Client: My nanobody covers an alanine-rich helical surface, with an adjoining strand and loops, on a PadR N-terminal domain-containing transcription regulator from the Terrabacteria group.

The target sequence is: MVDELGRWAEPGLLVLASLADGDKHGYAITNDVAEQVGVSLGPGTLYAALSRLEERGLIEGLPAEGRRRPYRLTAAGAAELSAQASRMQRLATLSLGRLRMASA

The starting nanobody is: DVQLVESGGGLVQPGGSLRLSCAASESNFGKYYMAWYRQGPGEQRELVAVIGKGGSASYADSVKGRFTISRDNAKNMVYLLMSNLRPEDTAVYYCNRLQSPPWGQGTQVTVSS

Predicted complex (target, then binder):
């Protein structure tokens, strides 16, 4: 039901959220998102999101560890995540409040 | 148990400069995304600048090119160098970890001729 909106489960935002608590390579990001949010990011979707975020300067690649390249959330990425999270929190507060008043 | 103390504010003429300082009591200060926020009279608090763990920085469009955020992890300090100040930069400036209330008292910056 929530996934039908698309905009609220945007893969780039999920990647930013995963990197907020530490640097991770792609596989670790996929596992974290699946575990914490219940969303399965396919390899193609993940790679496209990583490329898009890196091109926009929201994440940065770190020196590879063998065959895997870790990523780090930049200051710009953290600011963007913070802005989007704040908007979501305001919408959630508004929505739940309206449902509570309507039910009472 | 982190305490953050802002300082360096004051009265300055348009076009002037100030450097704000933020002192933290916590060790391992360098692992946090640190930010400066400001709140003008009757306005909502807005994010002004962010500095990341690796030293990357990001700025609000309204201050880009005029403000510079920096950090000294050995001293647990974050700075905001404000140049070419304008009356609309008048606000109380707060330093904090990104997404981390509570807020300190802040430091007042007043830009007036």
């Amino acid at each position: 039901m929530v996934d039908e909106l698309g905009r609220w489960a945007e893969p780039g935002l999920l990647v930013l959220a995963s990197l907020a608590d530490g640097d991770k390579h792609g596989y670790a990001i996929t596992n974290d998102v699946a575990e914490q949010v219940g969303v399965s990011l396919g390899p193609g979707t993940l790679y496209a999101a990583l490329s898009r975020l890196e091109e926009r300067g929201l994440i940065e690649g770190l020196p590879a560890e063998g065959r895997r390249r870790p990523y780090r959330l930049t200051a710009a990425g953290a600011a963007e995540l913070s802005a989007q999270a704040s908007r979501m929190q305001r919408l959630a507060t508004l929505s739940l409040g309206r449902l509570r008043m309507a039910s009472a | 148990d982190v305490q953050l103390v802002e300082s360096g504010g004051g009265l300055v003429q348009p076009g002037g400069s100030l450097r704000l300082s933020c002192a933290a009591s916590e060790s391992n200060f360098g692992k946090y995304y640190m930010a400066w926020y400001r709140q003008g009279p009757g306005e909502q608090r807005e994010l002004v600048a962010v500095i990341g763990k690796g030293g990357s920085a990001s700025y609000a469009d309204s201050v880009k090119g005029r403000f510079t955020i920096s950090r000294d992890n050995a001293k647990n300090m974050v700075y905001l160098l404000m140049s070419n100040l304008r009356p609309e930069d008048t606000a109380v400036y707060y330093c904090n970890r990104l997404q981390s209330p509570p807020w300190g008292q802040g430091t007042q910056v007043t830009v007036s001729s």

What touches what?

Consultant: The structures and binding effects here are all model predictions, not experimental findings. Numbering is sequential along each chain, with no antibody scheme.

The nanobody's Tyr33, in CDR1, hydrogen-bonds to the backbone of target Leu73 and rests against Leu73 and Ala78. In CDR2, Val50 meets target Ala75, Ser56 hydrogen-bonds to that alanine's backbone, and Ser58 touches Ala75 and Ala76. Framework Leu47 covers target Ala79. In CDR3, Leu98 lies against target Ala78 and Ser82, and Gln99 also touches Ser82.

Client: What does the edit Ser56Ala do to the nanobody?

Consultant: Predicted binding is much weaker. Alanine lacks the hydroxyl that can bond to the backbone of target Ala75, and no reliable pose emerges. That suggests the hydrogen bond helps anchor CDR2.

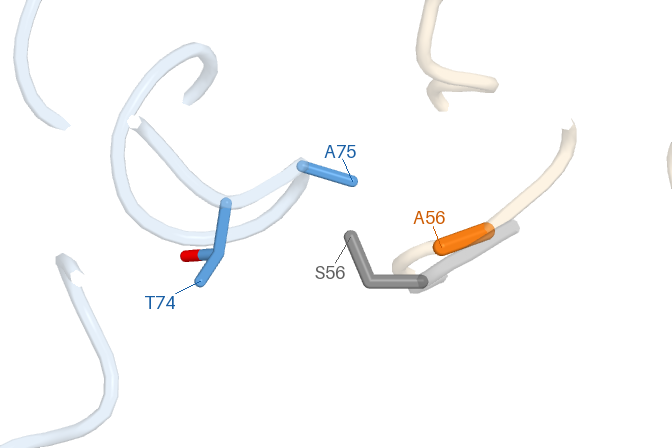
Ser56Ala is shown near target Thr74 and Ala75, with the old side chain gray, the new one orange and target residues blue. Here and below, any dashes link polar atoms that lie close in one sampled model; the text follows the consensus of the predictions, so the two can differ.

Client: What about Val50Ile, Ile51Phe, Gly52Tyr and Ser58Arg together?

Consultant: The combination is strongly disfavored by the calculation. All these CDR2 positions originally touch target Ala75, though Ile51 and Gly52 only graze it. Every replacement is larger, so crowding could explain the uncertain docking, but no single edit can be blamed.

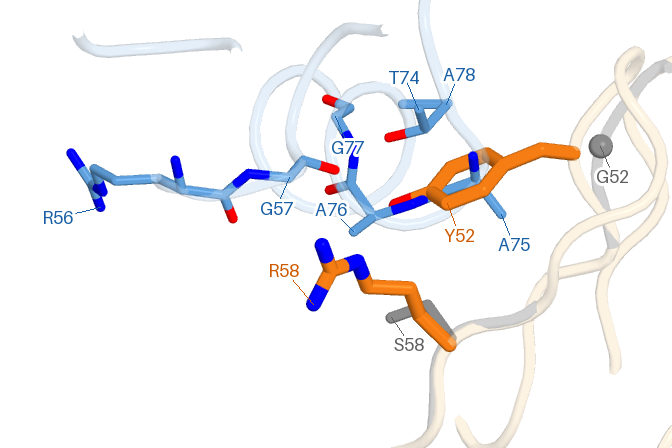
Ser58Arg and Gly52Tyr are laid onto the earlier pose near target Arg56, Gly57 and Thr74 through Ala78.

Client: And Leu98His, in CDR3?

Consultant: It is predicted to be very harmful. Leucine lies against target Ala78 and Ser82, whereas the histidine variant has no dependable placement. A flat, polar ring probably substitutes poorly for branched hydrocarbon here.

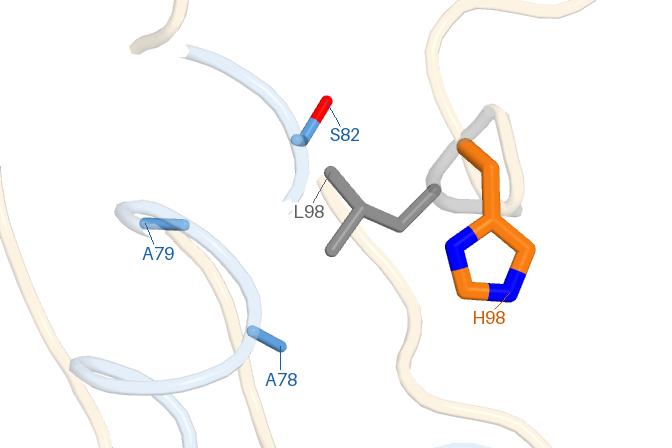
Leu98His is shown with target Ala78, Ala79 and Ser82.

Client: How does Tyr33His fare in CDR1?

Consultant: It underperforms in silico. Histidine keeps both the backbone hydrogen bond to target Leu73 and the packing against Leu73 and Ala78, so the contacts don't explain the drop. Perhaps its smaller, more polar ring buries less favorably.

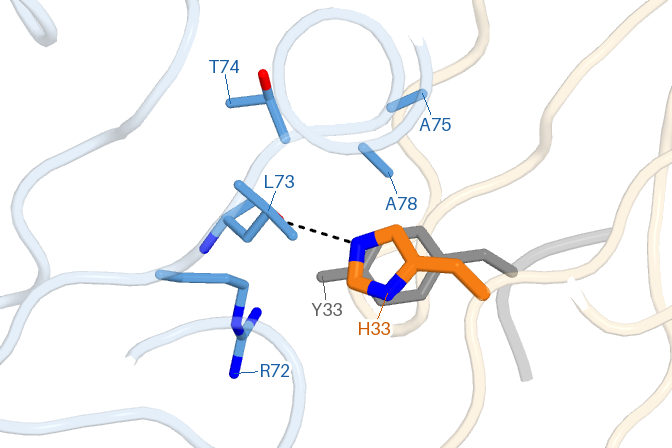
Tyr33His is shown beside target Arg72 through Ala75, and Ala78.

Client: Suppose the edit is Leu98Ser.

Consultant: That is computed to be highly unfavorable, and the pose becomes uncertain. Serine is short and polar, so it presumably cannot replace leucine's hydrophobic cover over target Ala78.

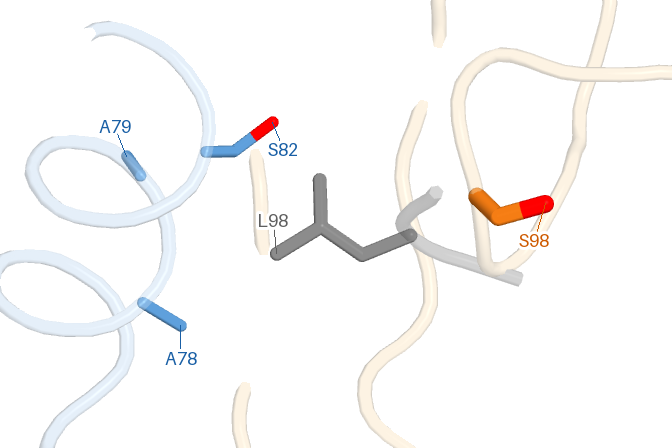
Leu98Ser is superimposed on the earlier pose beside target Ala78, Ala79 and Ser82.

Client: What happens with Tyr33Glu?

Consultant: The variant falls far behind in silico and finds no convincing pose. Glutamate removes the ring resting on target Leu73 and Ala78 and brings a charge, which is probably costly to bury against those nonpolar side chains.

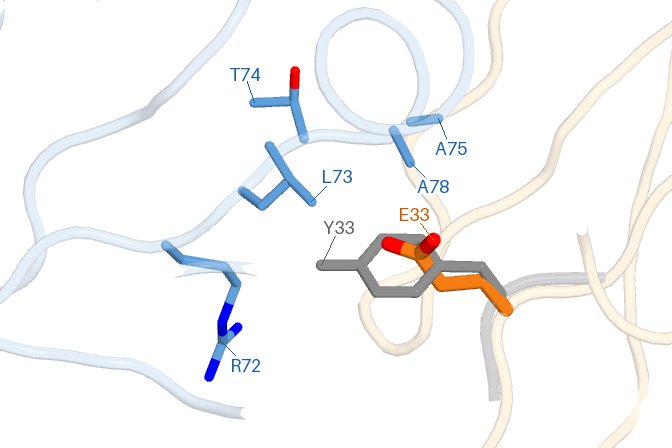
Tyr33Glu is overlaid on the earlier pose near target Arg72 through Ala75, and Ala78.

Client: And Ser56Lys?

Consultant: Much weaker binding is predicted, with no trustworthy docking. Lysine can donate hydrogen bonds, but its charged tip is probably too far out to reproduce serine's close bond to the backbone of target Ala75.

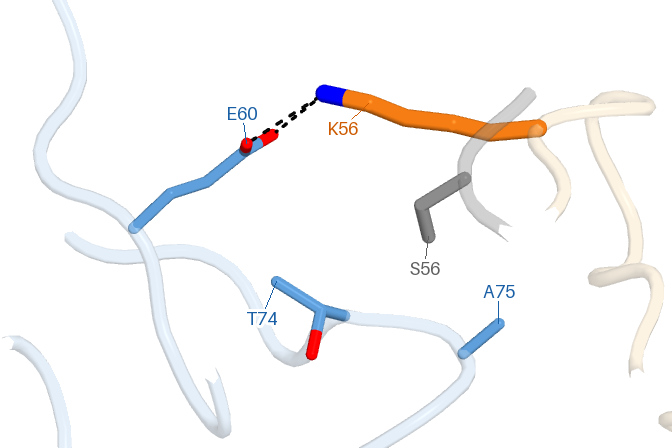
Ser56Lys is shown with target Glu60, Thr74 and Ala75.

Client: What does Val50Pro do?

Consultant: The calculation heavily disfavors it. Valine sits against target Ala75, while the proline variant cannot be placed reliably. Proline restricts the backbone and lacks an amide hydrogen, so it may distort the strand supporting CDR2.

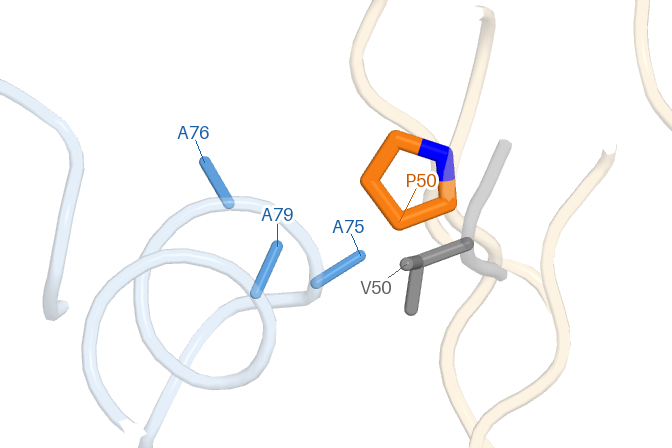
Val50Pro is shown facing target Ala75, Ala76 and Ala79.

Client: How about Ser58Phe?

Consultant: Predicted binding is stronger, and this becomes the best design so far. Serine touches target Ala75 and Ala76; phenylalanine keeps both and extends to Ala79. Small alanine side chains leave an open, nonpolar helix face, which plausibly suits a broad ring.

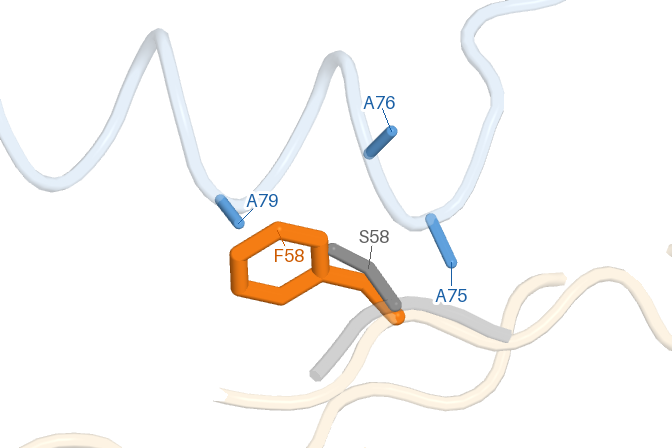
Ser58Phe is shown against target Ala75, Ala76 and Ala79.

Client: With Phe58 in place, what does Lys53Arg do?

Consultant: It is predicted to be helpful, so the best design so far now carries Arg53 and Phe58. This CDR2 lysine forms a salt bridge with target Asp23. Arginine retains it and adds hydrogen bonds to the backbone of target Leu19 and Ala20. Those bonds from its branched, charged tip apparently outweigh sitting near the target's positive Arg72.

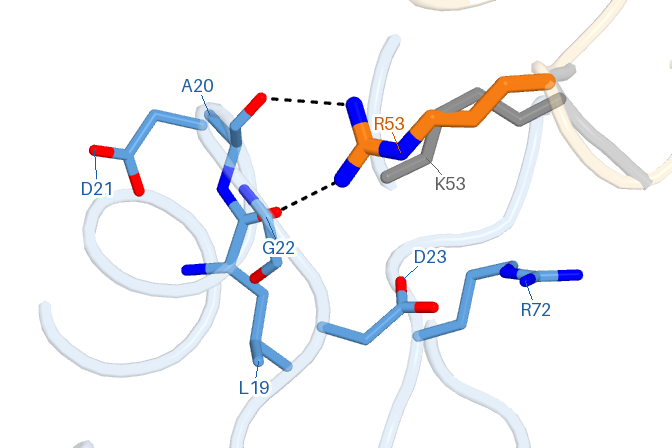
Lys53Arg is shown near target Leu19 through Asp23, and Arg72.

Client: And Arg53Trp from there?

Consultant: It underperforms the best design so far in silico. Tryptophan leans on target Gly22 but gives up the salt bridge and backbone bonds. This edge of the site seems to reward polar contacts over bulk, so Arg53 stays.

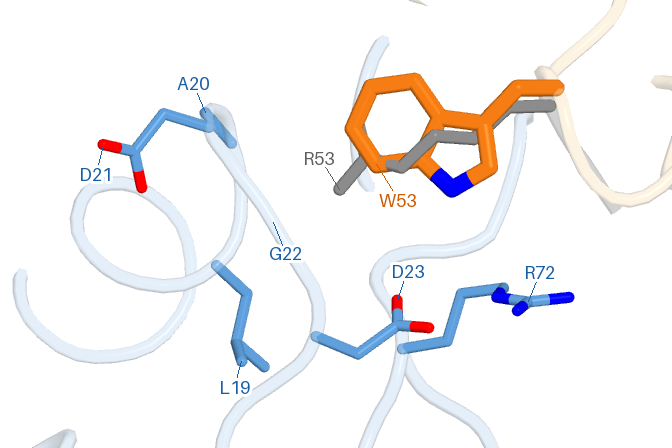
Arg53Trp is shown alongside target Leu19 through Asp23, and Arg72.

Client: What if Ile51Ala, Ser56Arg, Phe58Leu and Leu98Asn come together?

Consultant: The set is computed to be very unfavorable, leaving no credible pose. It alters a glancing contact and a hydrogen bond at target Ala75, removes the ring over the helix, and puts a polar group by Ala78. Their separate costs cannot be untangled.

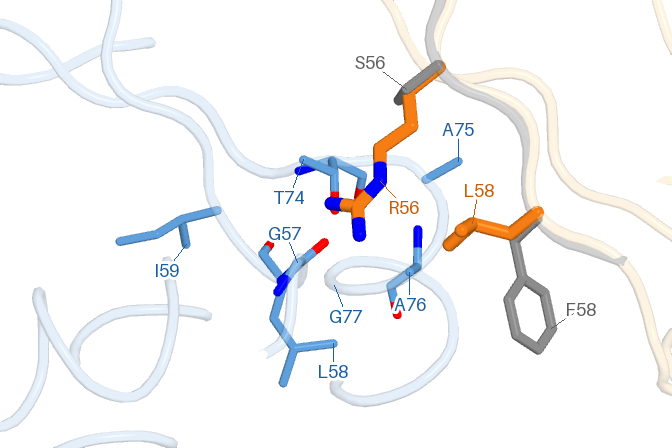
Phe58Leu and Ser56Arg are laid onto the earlier pose near target Gly57 through Ile59 and Thr74 through Gly77.

Client: How does Ser56Tyr compare?

Consultant: Its predicted binding is far weaker, and its docking is unresolved. Tyrosine has a hydroxyl too, but at the end of a large ring. Serine's bond to target Ala75 probably depends on having the polar group close to the nanobody's backbone.

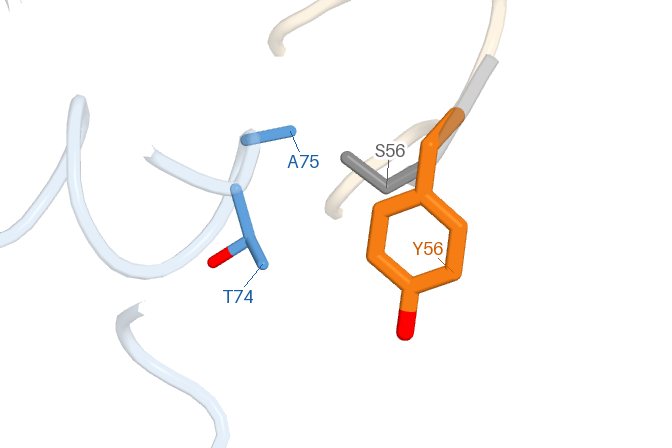
Ser56Tyr is shown next to target Thr74 and Ala75.

Client: What about Leu98Asp?

Consultant: It is predicted to be severely harmful. Leucine covers target Ala78, but aspartate makes no lasting contact, and the nanobody's Arg53 also loses its bond to target Ala20. As with histidine and serine, polarity seems ill suited here.

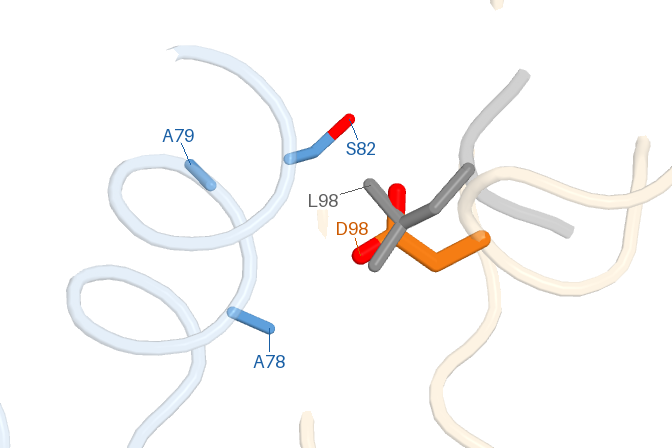
Leu98Asp is shown near target Ala78, Ala79 and Ser82.

Client: And Gly52Phe alone?

Consultant: The calculation disfavors it by a wide margin. Glycine just brushes target Ala75, and with phenylalanine no clear pose remains. There may be too little room for a ring, or CDR2 may need glycine's flexibility.

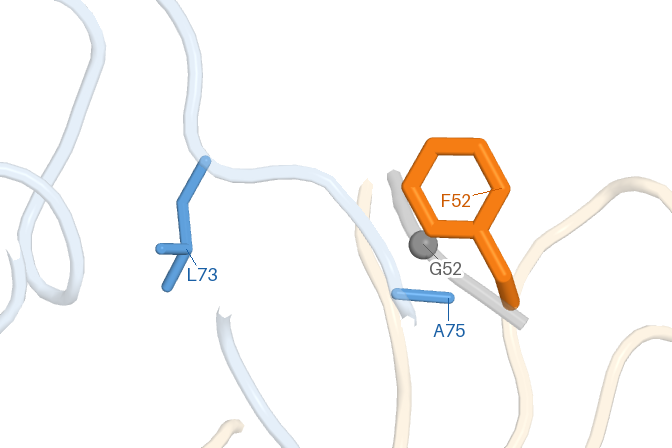
Gly52Phe is shown by target Leu73 and Ala75.

Client: What does Leu98Ile do?

Consultant: It is predicted to be harmless, with no clear gain, so Leu98 stays. Isoleucine keeps the contact with target Ala78 and adds Ser82, to which the nanobody's Gln99 now hydrogen-bonds. Similar size and hydrophobicity seem to matter more than those extra contacts.

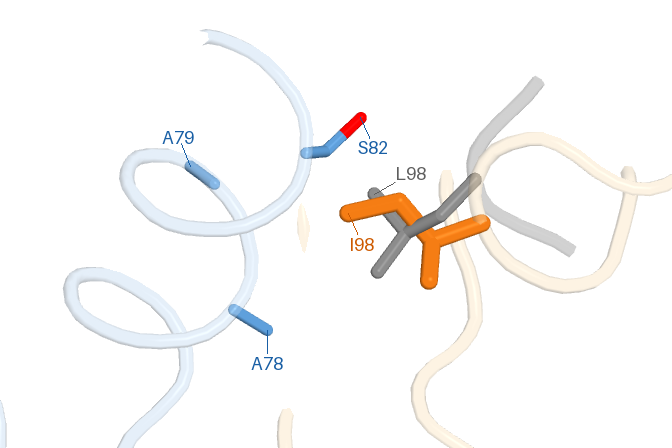
Leu98Ile is shown against target Ala78, Ala79 and Ser82.

Client: How do Tyr33Phe, Gly52Met, Arg53Ser and Phe58Trp fare together?

Consultant: They underperform badly in silico. Phe33 touches only target Leu73, without tyrosine's hydrogen bond, and Ser53 loses arginine's contacts. Trp58 covers the same alanines as phenylalanine. Met52 gains contact with target Leu73, Thr74, Ala75 and Ala78, yet the nanobody's Val50 and Ser56 lose their hold on Ala75. Methionine may wedge the surfaces apart, though this trial cannot isolate that.

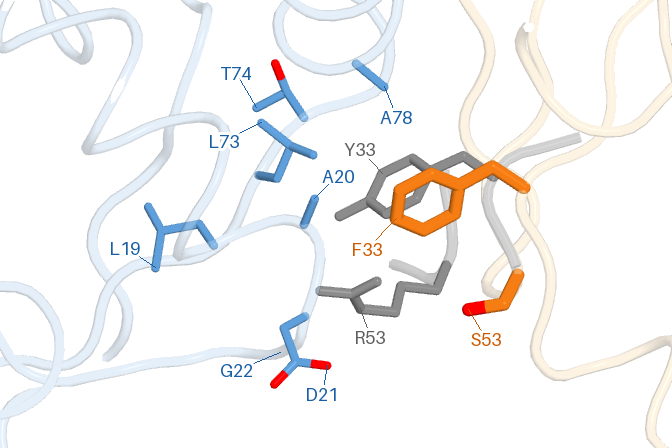
Tyr33Phe and Arg53Ser are shown with target Leu19 through Gly22, Leu73, Thr74 and Ala78.

Client: And Phe58Gln?

Consultant: Predicted binding is weaker. Glutamine touches target Ala75 and Ala76 but misses Ala79, just as serine does. That supports the idea that the ring helps by covering more of the helix.

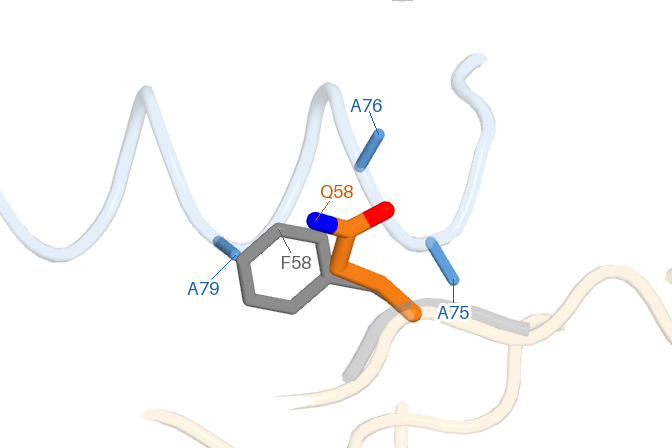
Phe58Gln is shown facing target Ala75, Ala76 and Ala79.

Client: What about Tyr33Phe, Gly54His, Ser56Asp and Gln99Gly together?

Consultant: This combination is favored by the calculation, and all its edits are carried forward. Phe33 loses the hydrogen bond to target Leu73 but now nestles against Thr74 and Ala75 as well as Leu73 and Ala78. His54, in CDR2, rests on target Arg72, which glycine only skims. Asp56, short and polar like serine, keeps a backbone bond to target Ala75 and adds packing there. Gly99 grazes target Ser82, dropping glutamine's faint contact with Ser86.

Meanwhile, the nanobody's Arg53 retains its bond to target Ala20, loses those to Leu19 and Asp23, and is no longer close to Arg72. Broader packing may explain the gain, but no single edit can take the credit.

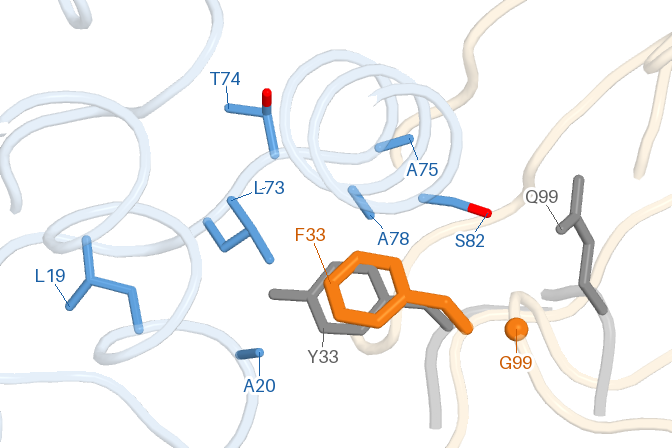
Tyr33Phe and Gln99Gly are shown with target Leu19, Ala20, Leu73 through Ala75, Ala78 and Ser82.

Client: Which design is best overall?

Consultant: The one carrying Tyr33Phe, Lys53Arg, Gly54His, Ser56Asp, Ser58Phe and Gln99Gly. Its predicted binding is far stronger than the starting nanobody's, and its interface is modelled with confidence.

Its sequence is: DVQLVESGGGLVQPGGSLRLSCAASESNFGKYFMAWYRQGPGEQRELVAVIGRHGDAFYADSVKGRFTISRDNAKNMVYLLMSNLRPEDTAVYYCNRLGSPPWGQGTQVTVSS

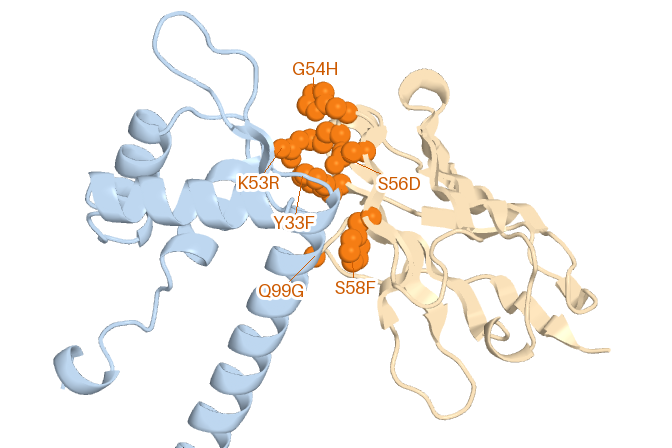
The whole final complex is shown with the target pale blue, the nanobody pale orange and the side chains that differ from the start as orange spheres.

Client: So what does this target want from a binder?

Consultant: The predictions favor hydrophobic cover over the target's alanine-rich helix. On the nanobody, that means phenylalanine at 58 spanning target Ala75, Ala76 and Ala79, leucine or isoleucine at 98 against Ala78, and a six-membered aromatic ring at 33 beside Leu73. Val50 and Leu47 complete that surface, though Leu47 is untested.

Around it, they favor polar contacts with the target's backbone: a short hydrogen-bonding side chain at 56 for Ala75, and arginine at 53 reaching toward Ala20. Phe33, His54, Asp56 and Gly99 are supported only as a group.

They argue against polar residues at 98, histidine or glutamate at 33, proline at 50, bulk at 52, tryptophan at 53, and anything long or unable to hydrogen-bond at 56.